The binder covers a mostly helical surface of the phosphocarrier protein HPr from Coriobacteriaceae, where methionine, leucine and alanine side chains lie alongside arginines and serines.

The target sequence is: MKSFAHTITDPVGLHARPAADLARFAASCASDVHVRKRGADKEVDAKSMLAIMSLGVRTHDAVEFSIEGETEADDAPALRAFCERTF

The starting design, a 71-residue minibinder, is: SLEERQRRRVVRLSDRLFVDFVGRHYVEGSPRGRVMDAFIDRFFALQDRGASVAELRRLYRETRRWVRANQ

Modelled complex:
């Protein structure tokens, strides 16, 4: 399992468009990808736009990713880079 | 349970429909974007009140019909 955190800088948070972009990118990963808002118990499938939106992530919130699978060593840095350039 | 599996399936279908439309056609604040936002909001409202699988499926079919007409 690989994990990392990312702080959201998008001014509206993880609303429809960024949630969809994240879900599509995570879906391209062969690994299982989960995400939660830092400080909250709820962890959801990062491949689901609706699940991501249900976290209620706002700007300046940190989210924590967990990546697990045979390709996790490649998928985790790719997802981190995606987050850095997109949110 | 059968109901839980059916619910998970309609949620997955709805999620894919939203992701595909938003990723390909969505423009924040546009007329079509506002309609899609409303479908998403209605979906969350149904889930929040524990709506039946039949209600979720009905909204999914309405959303799918609209998406097919507006791509």
């Amino acid at each position: 399992m690989k994990s990392f955190a990312h702080t959201i800088t998008d001014p509206v948070g993880l609303h429809a468009r960024p949630a969809a972009d994240l879900a599509r990118f995570a879906a391209s990963c062969a690994s299982d990808v989960h995400v939660r808002k830092r400080g909250a118990d709820k962890e959801v499938d990062a491949k689901s736009m609706l699940a991501i939106m249900s976290l209620g992530v706002r700007t300046h919130d940190a989210v924590e990713f967990s990546i697990e699978g045979e390709t996790e060593a490649d998928d985790a840095p790719a997802l981190r880079a995606f987050c850095e350039r997109t949110f | 349970s059968l109901e839980e599996r059916q619910r998970r399936r309609v949620v997955r279908l709805s999620d894919r429909l939203f992701v595909d439309f938003v990723g390909r056609h969505y423009v924040e604040g546009s007329p079509r974007g506002r309609v899609m936002d409303a479908f998403i909001d209605r979906f969350f409202a149904l889930q929040d009140r524990g709506a039946s699988v039949a209600e979720l499926r009905r909204l999914y079919r309405e959303t799918r019909r609209w998406v097919r007409a507006n791509q």

All structures and binding outcomes described here are computed predictions, not measurements. In the starting binder's first helix, D15 hydrogen-bonds to target S48 and to the backbone of target M49 and L50. Binder F18 also rests on M49 and L50, V19 meets target R24 and M49, and V22 meets target R17 and A20. Binder Y26, in the following loop, lies against R17, while I40, F43 and F44 of the second helix together cover target L50, M53 and S54. Each step edits the working design, meaning the best binder so far, and is compared with it.

Grafting F to Y at position 18 onto the working design leaves its predicted grip on the target about the same. Tyrosine lies against target M49 and L50 just as phenylalanine does, which suggests that the ring supplies the contact and the hydroxyl adds little. The working design keeps F18.

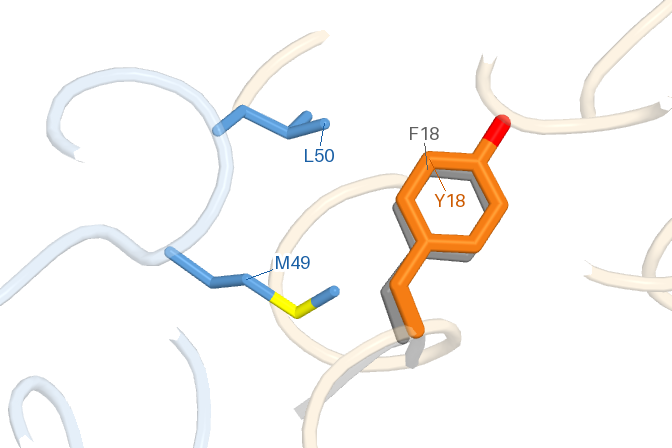
F to Y at position 18 is shown with target M49 and L50, with the old side chain in gray, the new one in orange and target residues in blue. These views use one predicted model apiece and draw its polar contacts as dashes; a bond that most other predictions lack is treated as absent in the text.

After R to E at position 24, the binder likely binds much as before. Its arginine, in the first helix, has no lasting contact with the target, whereas glutamate forms a salt bridge with the target's own R24. The attraction may do little more than repay the cost of displacing water from the charges. The edit is not carried forward.

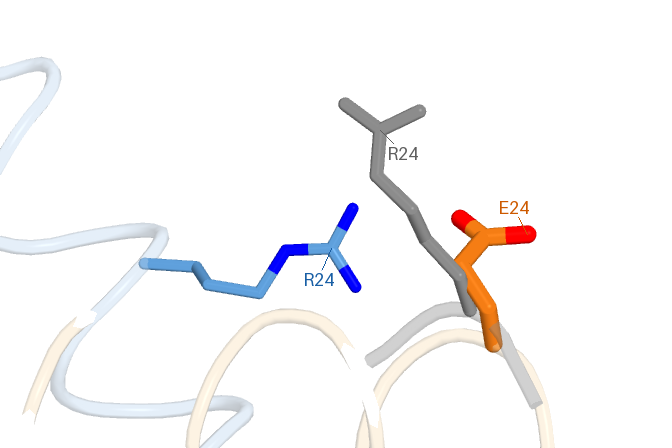
R to E at binder position 24 is shown with target R24.

If the binder takes on L to A at position 13 and V to F at position 19, its engagement with the target is expected to be enhanced. Position 13 makes no consistent contact in either form. At position 19, phenylalanine retains valine's contacts with target R24 and M49 and also reaches A20 and A23, whose small side chains plausibly leave room for a ring. Binder V22 and Y26 gain contact with target A16, while D15 loses its packing against M49. The ring is the likelier cause, but neither edit is tested alone. Both enter the working design.

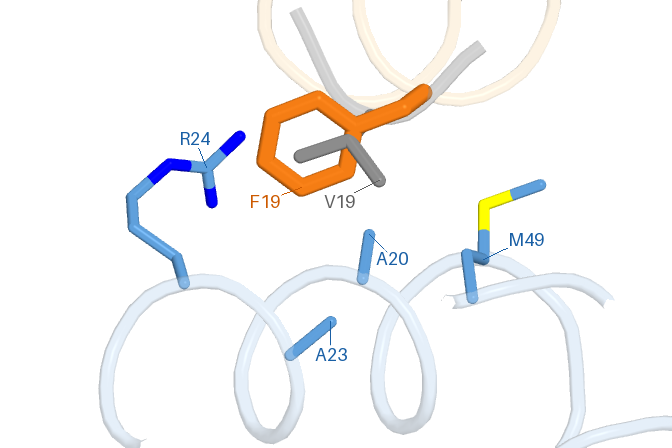
V to F at position 19 is shown with target A20, A23, R24 and M49.

Introducing D to E at position 15 greatly loosens the modelled grip. Aspartate hydrogen-bonds to target S48 and the backbone of M49 and L50, but the glutamate variant cannot be placed reliably on the target. Since the charge is unchanged, the extra methylene may carry the carboxylate beyond those partners. D15 stays.

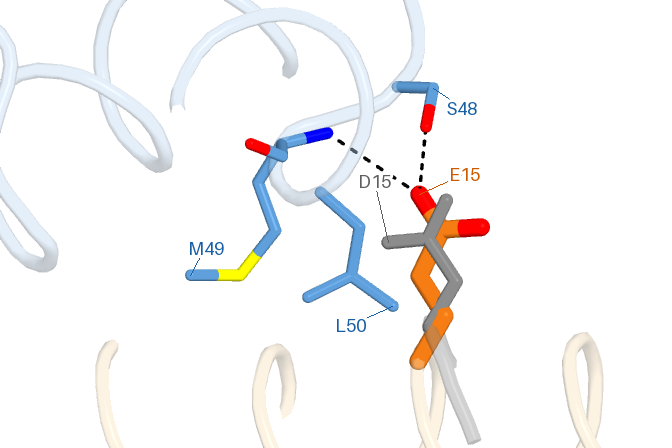
D to E at position 15 is shown with target S48, M49 and L50.

After E to K at position 28, the binder is predicted to bind far more loosely. The loop glutamate rests against target V12, whereas lysine only grazes target H15. So small a contact hardly explains the loss, although a positive charge may be unwelcome near target R17. The working design keeps E28.

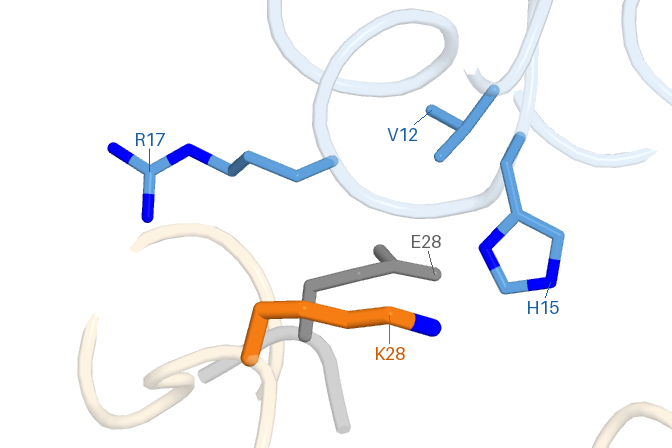
E to K at position 28 is shown with target V12, H15 and R17.

If the binder takes on E to Q at position 28 and F to Y at position 44, its computed engagement is severely impaired. Beforehand, E28 touches target V12 and F44 covers target L50, M53 and S54; afterwards, the binding arrangement is uncertain. The lost charge, a hydroxyl brought into a largely nonpolar contact, or both could be responsible. Neither edit is kept.

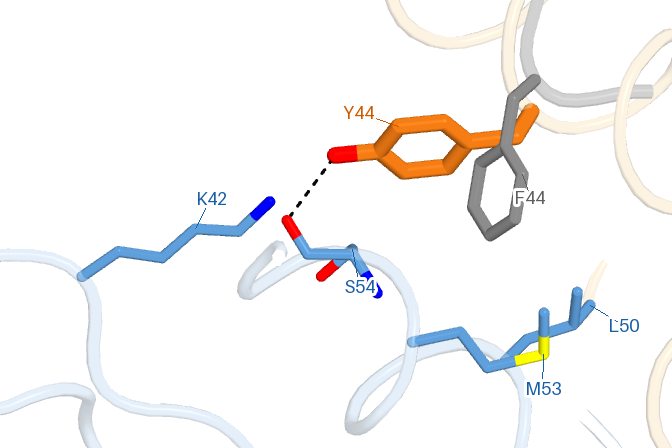
F to Y at position 44 is shown with target K42, L50, M53 and S54.

Grafting S to D at position 14 onto the working design sharply weakens its predicted grip. This first-helix serine only brushes target L50, and the variant yields no dependable structure of the complex. A larger, charged group may be poorly accommodated beside that leucine and binder D15, but the contacts do not establish this. S14 remains.

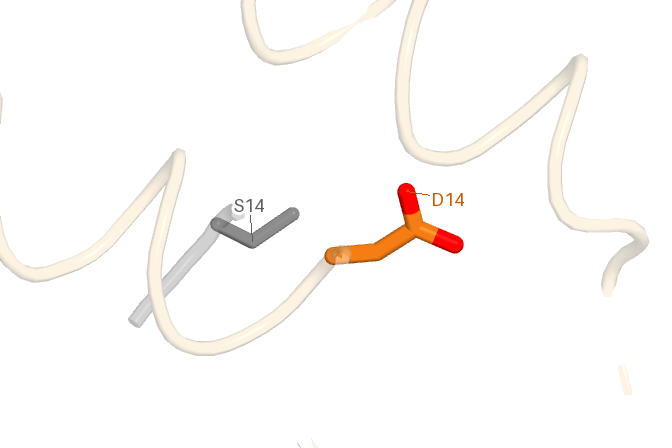
S to D at position 14 is laid onto the earlier design's pose, with no target residue close enough to draw.

After D to G at position 15 and Y to M at position 26, binding is expected to be much looser. Glycine loses the aspartate's hydrogen bonds and scarcely reaches target L50. Methionine gives up the tyrosine's packing against target A16 and R17, making a hydrogen bond to R17 through its backbone instead. Either loss could contribute, and both edits are discarded.

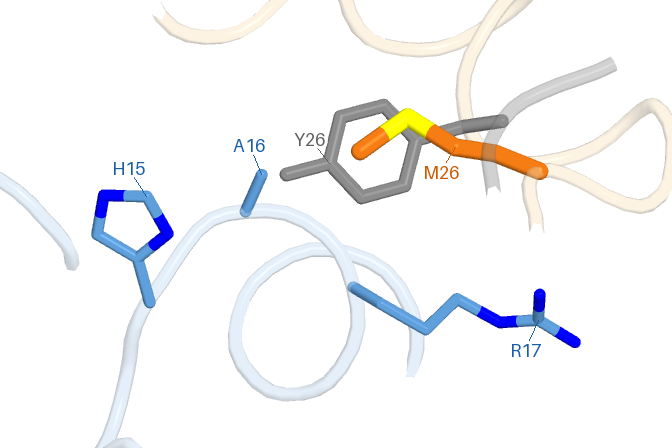
Y to M at position 26 is shown with target H15, A16 and R17.

If the binder takes on D to A at position 15, its predicted engagement falls steeply. Alanine still touches target L50, but its methyl group cannot hydrogen-bond to S48 or the neighbouring target backbone. Because alanine suits a helix well, the missing polar contacts are a likelier explanation than a disturbed fold. The edit is dropped.

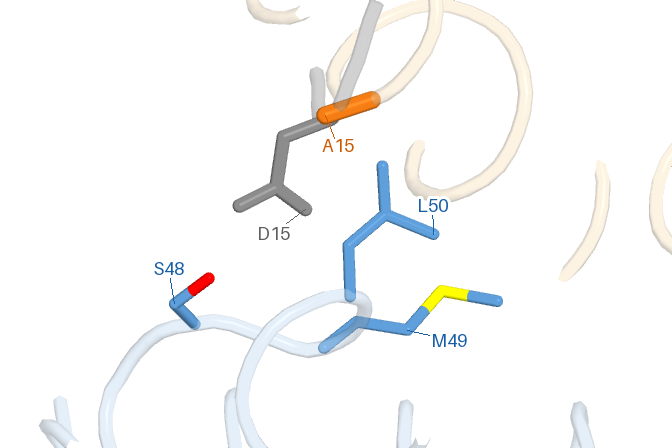
D to A at position 15 is shown with target S48, M49 and L50.

Introducing F to R at position 18 greatly loosens the computed grip. The phenyl ring lies on target M49 and L50, while the arginine variant has no well-defined placement. Given that tyrosine is tolerated here, these nonpolar residues appear to suit an uncharged ring much better than a flexible cation. F18 is retained.

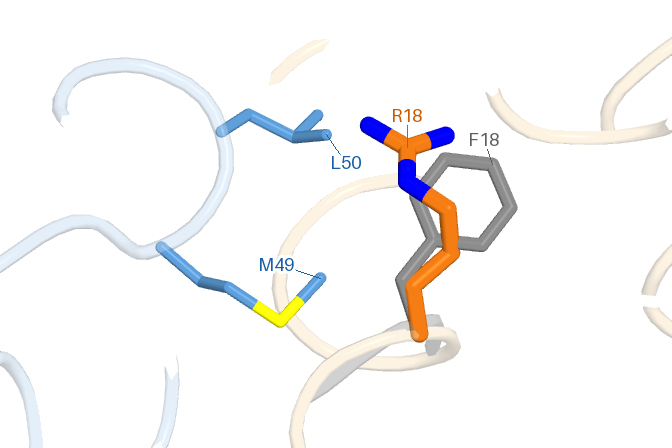
F to R at position 18 is laid onto the earlier design's pose beside target M49 and L50.

After D to N at position 15, the binder is predicted to bind more loosely. Asparagine preserves the hydrogen bonds to the backbone of target M49 and L50, and the packing against L50, but loses the bond to target S48. The decline is smaller than with alanine or glutamate, suggesting that aspartate's shape does part of the work, with its charge or the S48 bond adding more. The aspartate stays.

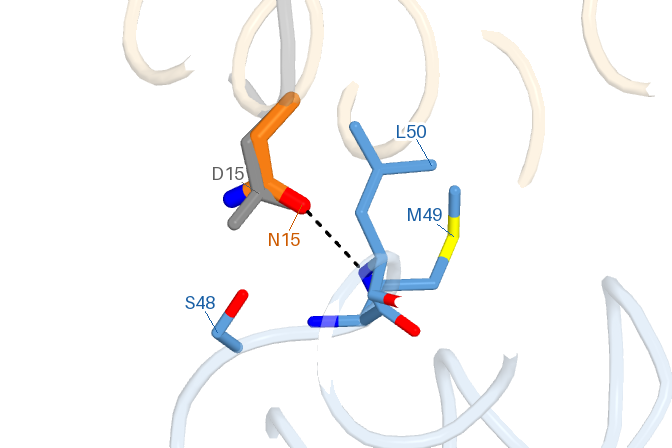
D to N at position 15 is shown with target S48, M49 and L50.

If the binder takes on Y to L at position 26, its engagement is expected to be impaired. Leucine still lies against target R17 and hydrogen-bonds to it through the backbone, but no longer covers target A16. Binder D15 also loses its bonds to the backbone of target M49 and L50, so the tyrosine may help seat the whole first helix. Y26 is kept.

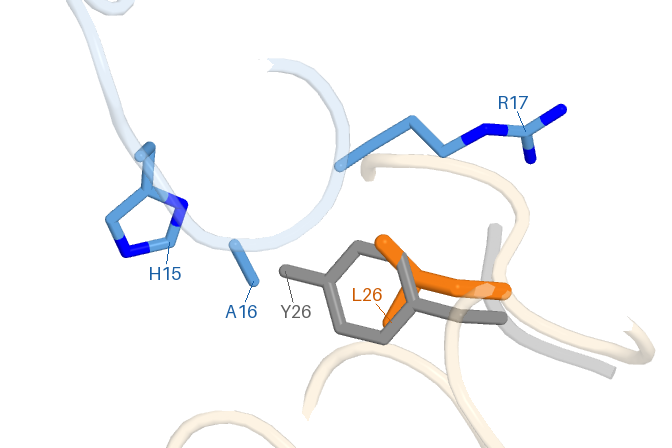
Y to L at position 26 is shown with target H15, A16 and R17.

Grafting F to R at position 18 and Y to Q at position 26 onto the working design greatly weakens its predicted grip. The edits remove the rings covering target M49 and L50 and target A16 and R17, respectively, and no trustworthy arrangement emerges. The arginine already causes a large loss alone, leaving glutamine's share unknown. Neither is carried forward.

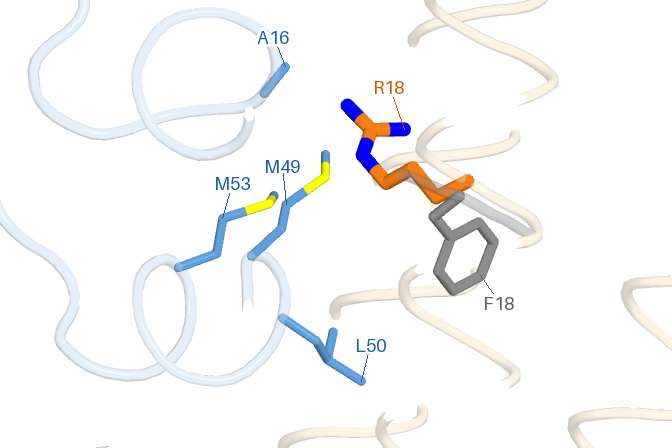
F to R at position 18 is shown with target A16, M49, L50 and M53.

After V to M at position 22 and F to S at position 44, modelled binding is far looser. Methionine keeps valine's contacts with target R17 and A20 but loses A16 and M49. Serine only skims target L50 and M53, where phenylalanine covers both and S54. Binder F19 gains a backbone hydrogen bond to target R24 but leaves A20, and binder Y26 leaves A16. Reduced nonpolar packing plausibly explains the result, though it cannot be assigned to one edit. Both are dropped.

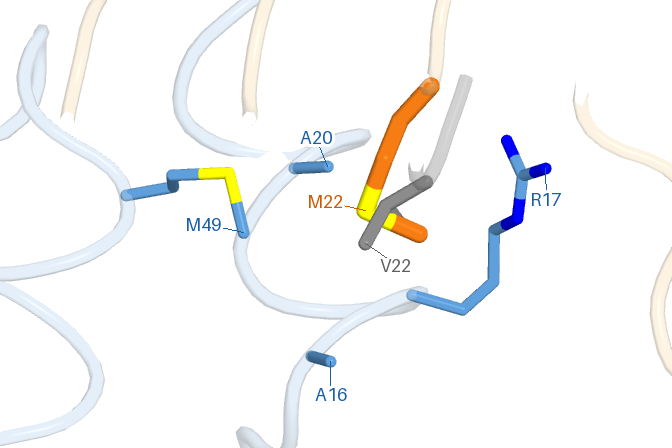
V to M at position 22 is shown with target A16, R17, A20 and M49.

If the binder takes on F to V at position 18 and Y to D at position 26, its predicted engagement is severely impaired. The new contacts cannot be read with confidence. Valine may be too short to replace the ring on target M49 and L50, and aspartate offers little surface to target A16 and R17, despite a charge that complements the arginine. The working design is unchanged.

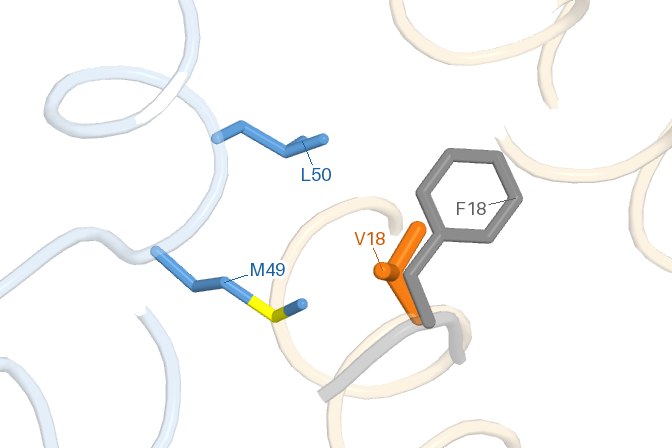
F to V at position 18 is shown with target M49 and L50.

Introducing F to H at position 18 and F to A at position 44 sharply loosens the computed grip. Both phenylalanines contact target L50 and its neighbours, and without them the binder's position is unresolved. A more polar ring and a lone methyl group probably cover this patch poorly, although their effects are not separated. Neither edit is kept.

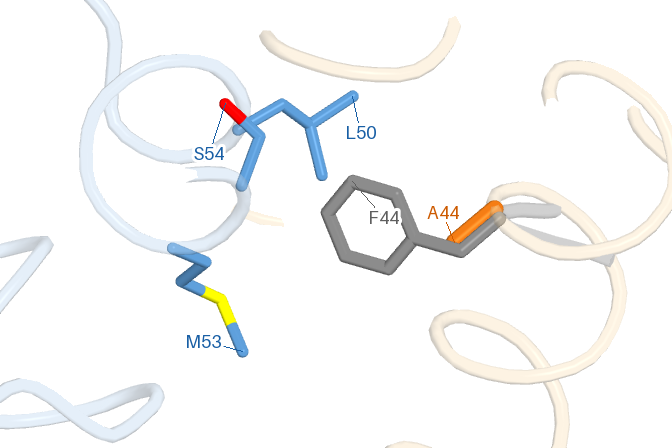
F to A at position 44 is laid onto the earlier design's pose beside target L50, M53 and S54.

After G to V at position 23, the binder is predicted to bind more tightly. Glycine, in the first helix, hardly reaches target R24, whereas valine settles against it. The added nonpolar surface, perhaps helped by a less flexible backbone, appears to outweigh the loss of binder D15's hydrogen bond to the target L50 backbone. The edit joins the working design.

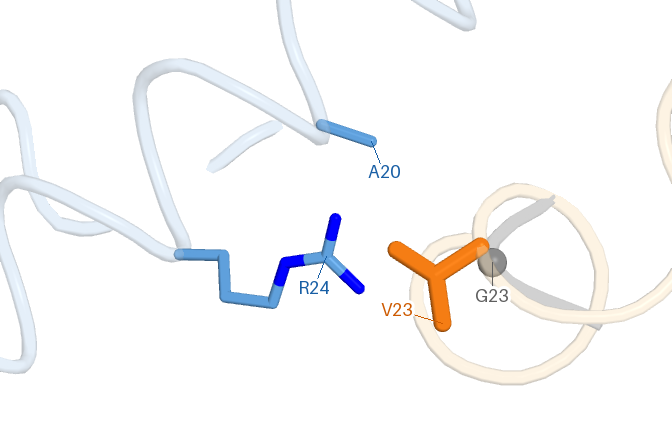
G to V at position 23 is shown with target A20 and R24.

The best design overall carries L to A at position 13, V to F at position 19 and G to V at position 23. It is predicted to bind far better than the starting design, and its interface is modelled with confidence.

Its sequence is: SLEERQRRRVVRASDRLFFDFVVRHYVEGSPRGRVMDAFIDRFFALQDRGASVAELRRLYRETRRWVRANQ

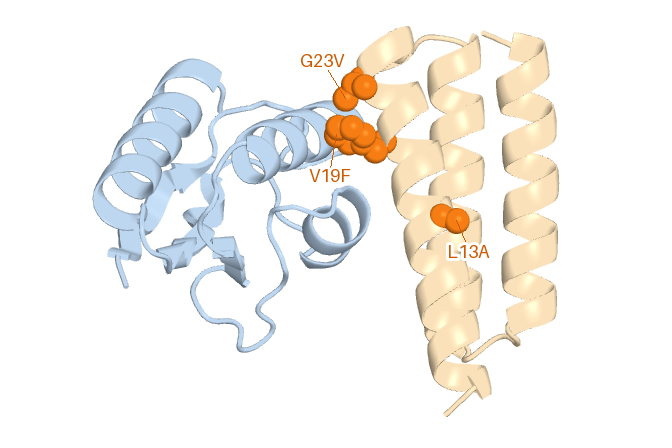
The final complex is shown with the target in pale blue, the binder in pale orange and side chains that differ from the start as orange spheres.

The predictions favor a binder that combines a precise polar anchor with broad nonpolar coverage. The anchor is aspartate at position 15, bonded to target S48 and the M49 backbone. Target M49, L50 and M53 are best served by phenylalanine or tyrosine at position 18 and apparently by phenylalanine at 44, which is only ever edited in pairs, with support from the untested I40 and F43. Along the target helix from A16 to R24, the favored binder residues are F19, V22, V23 and Y26, with single edits supporting the last two. Glutamate is favored at position 28, where it ends up touching target V12 and hydrogen-bonding to target H15. The predictions argue against lengthening or neutralizing the anchor, placing aspartate at 14, introducing positive charge at 18 or 28, and trading the interface rings for small or strongly polar side chains.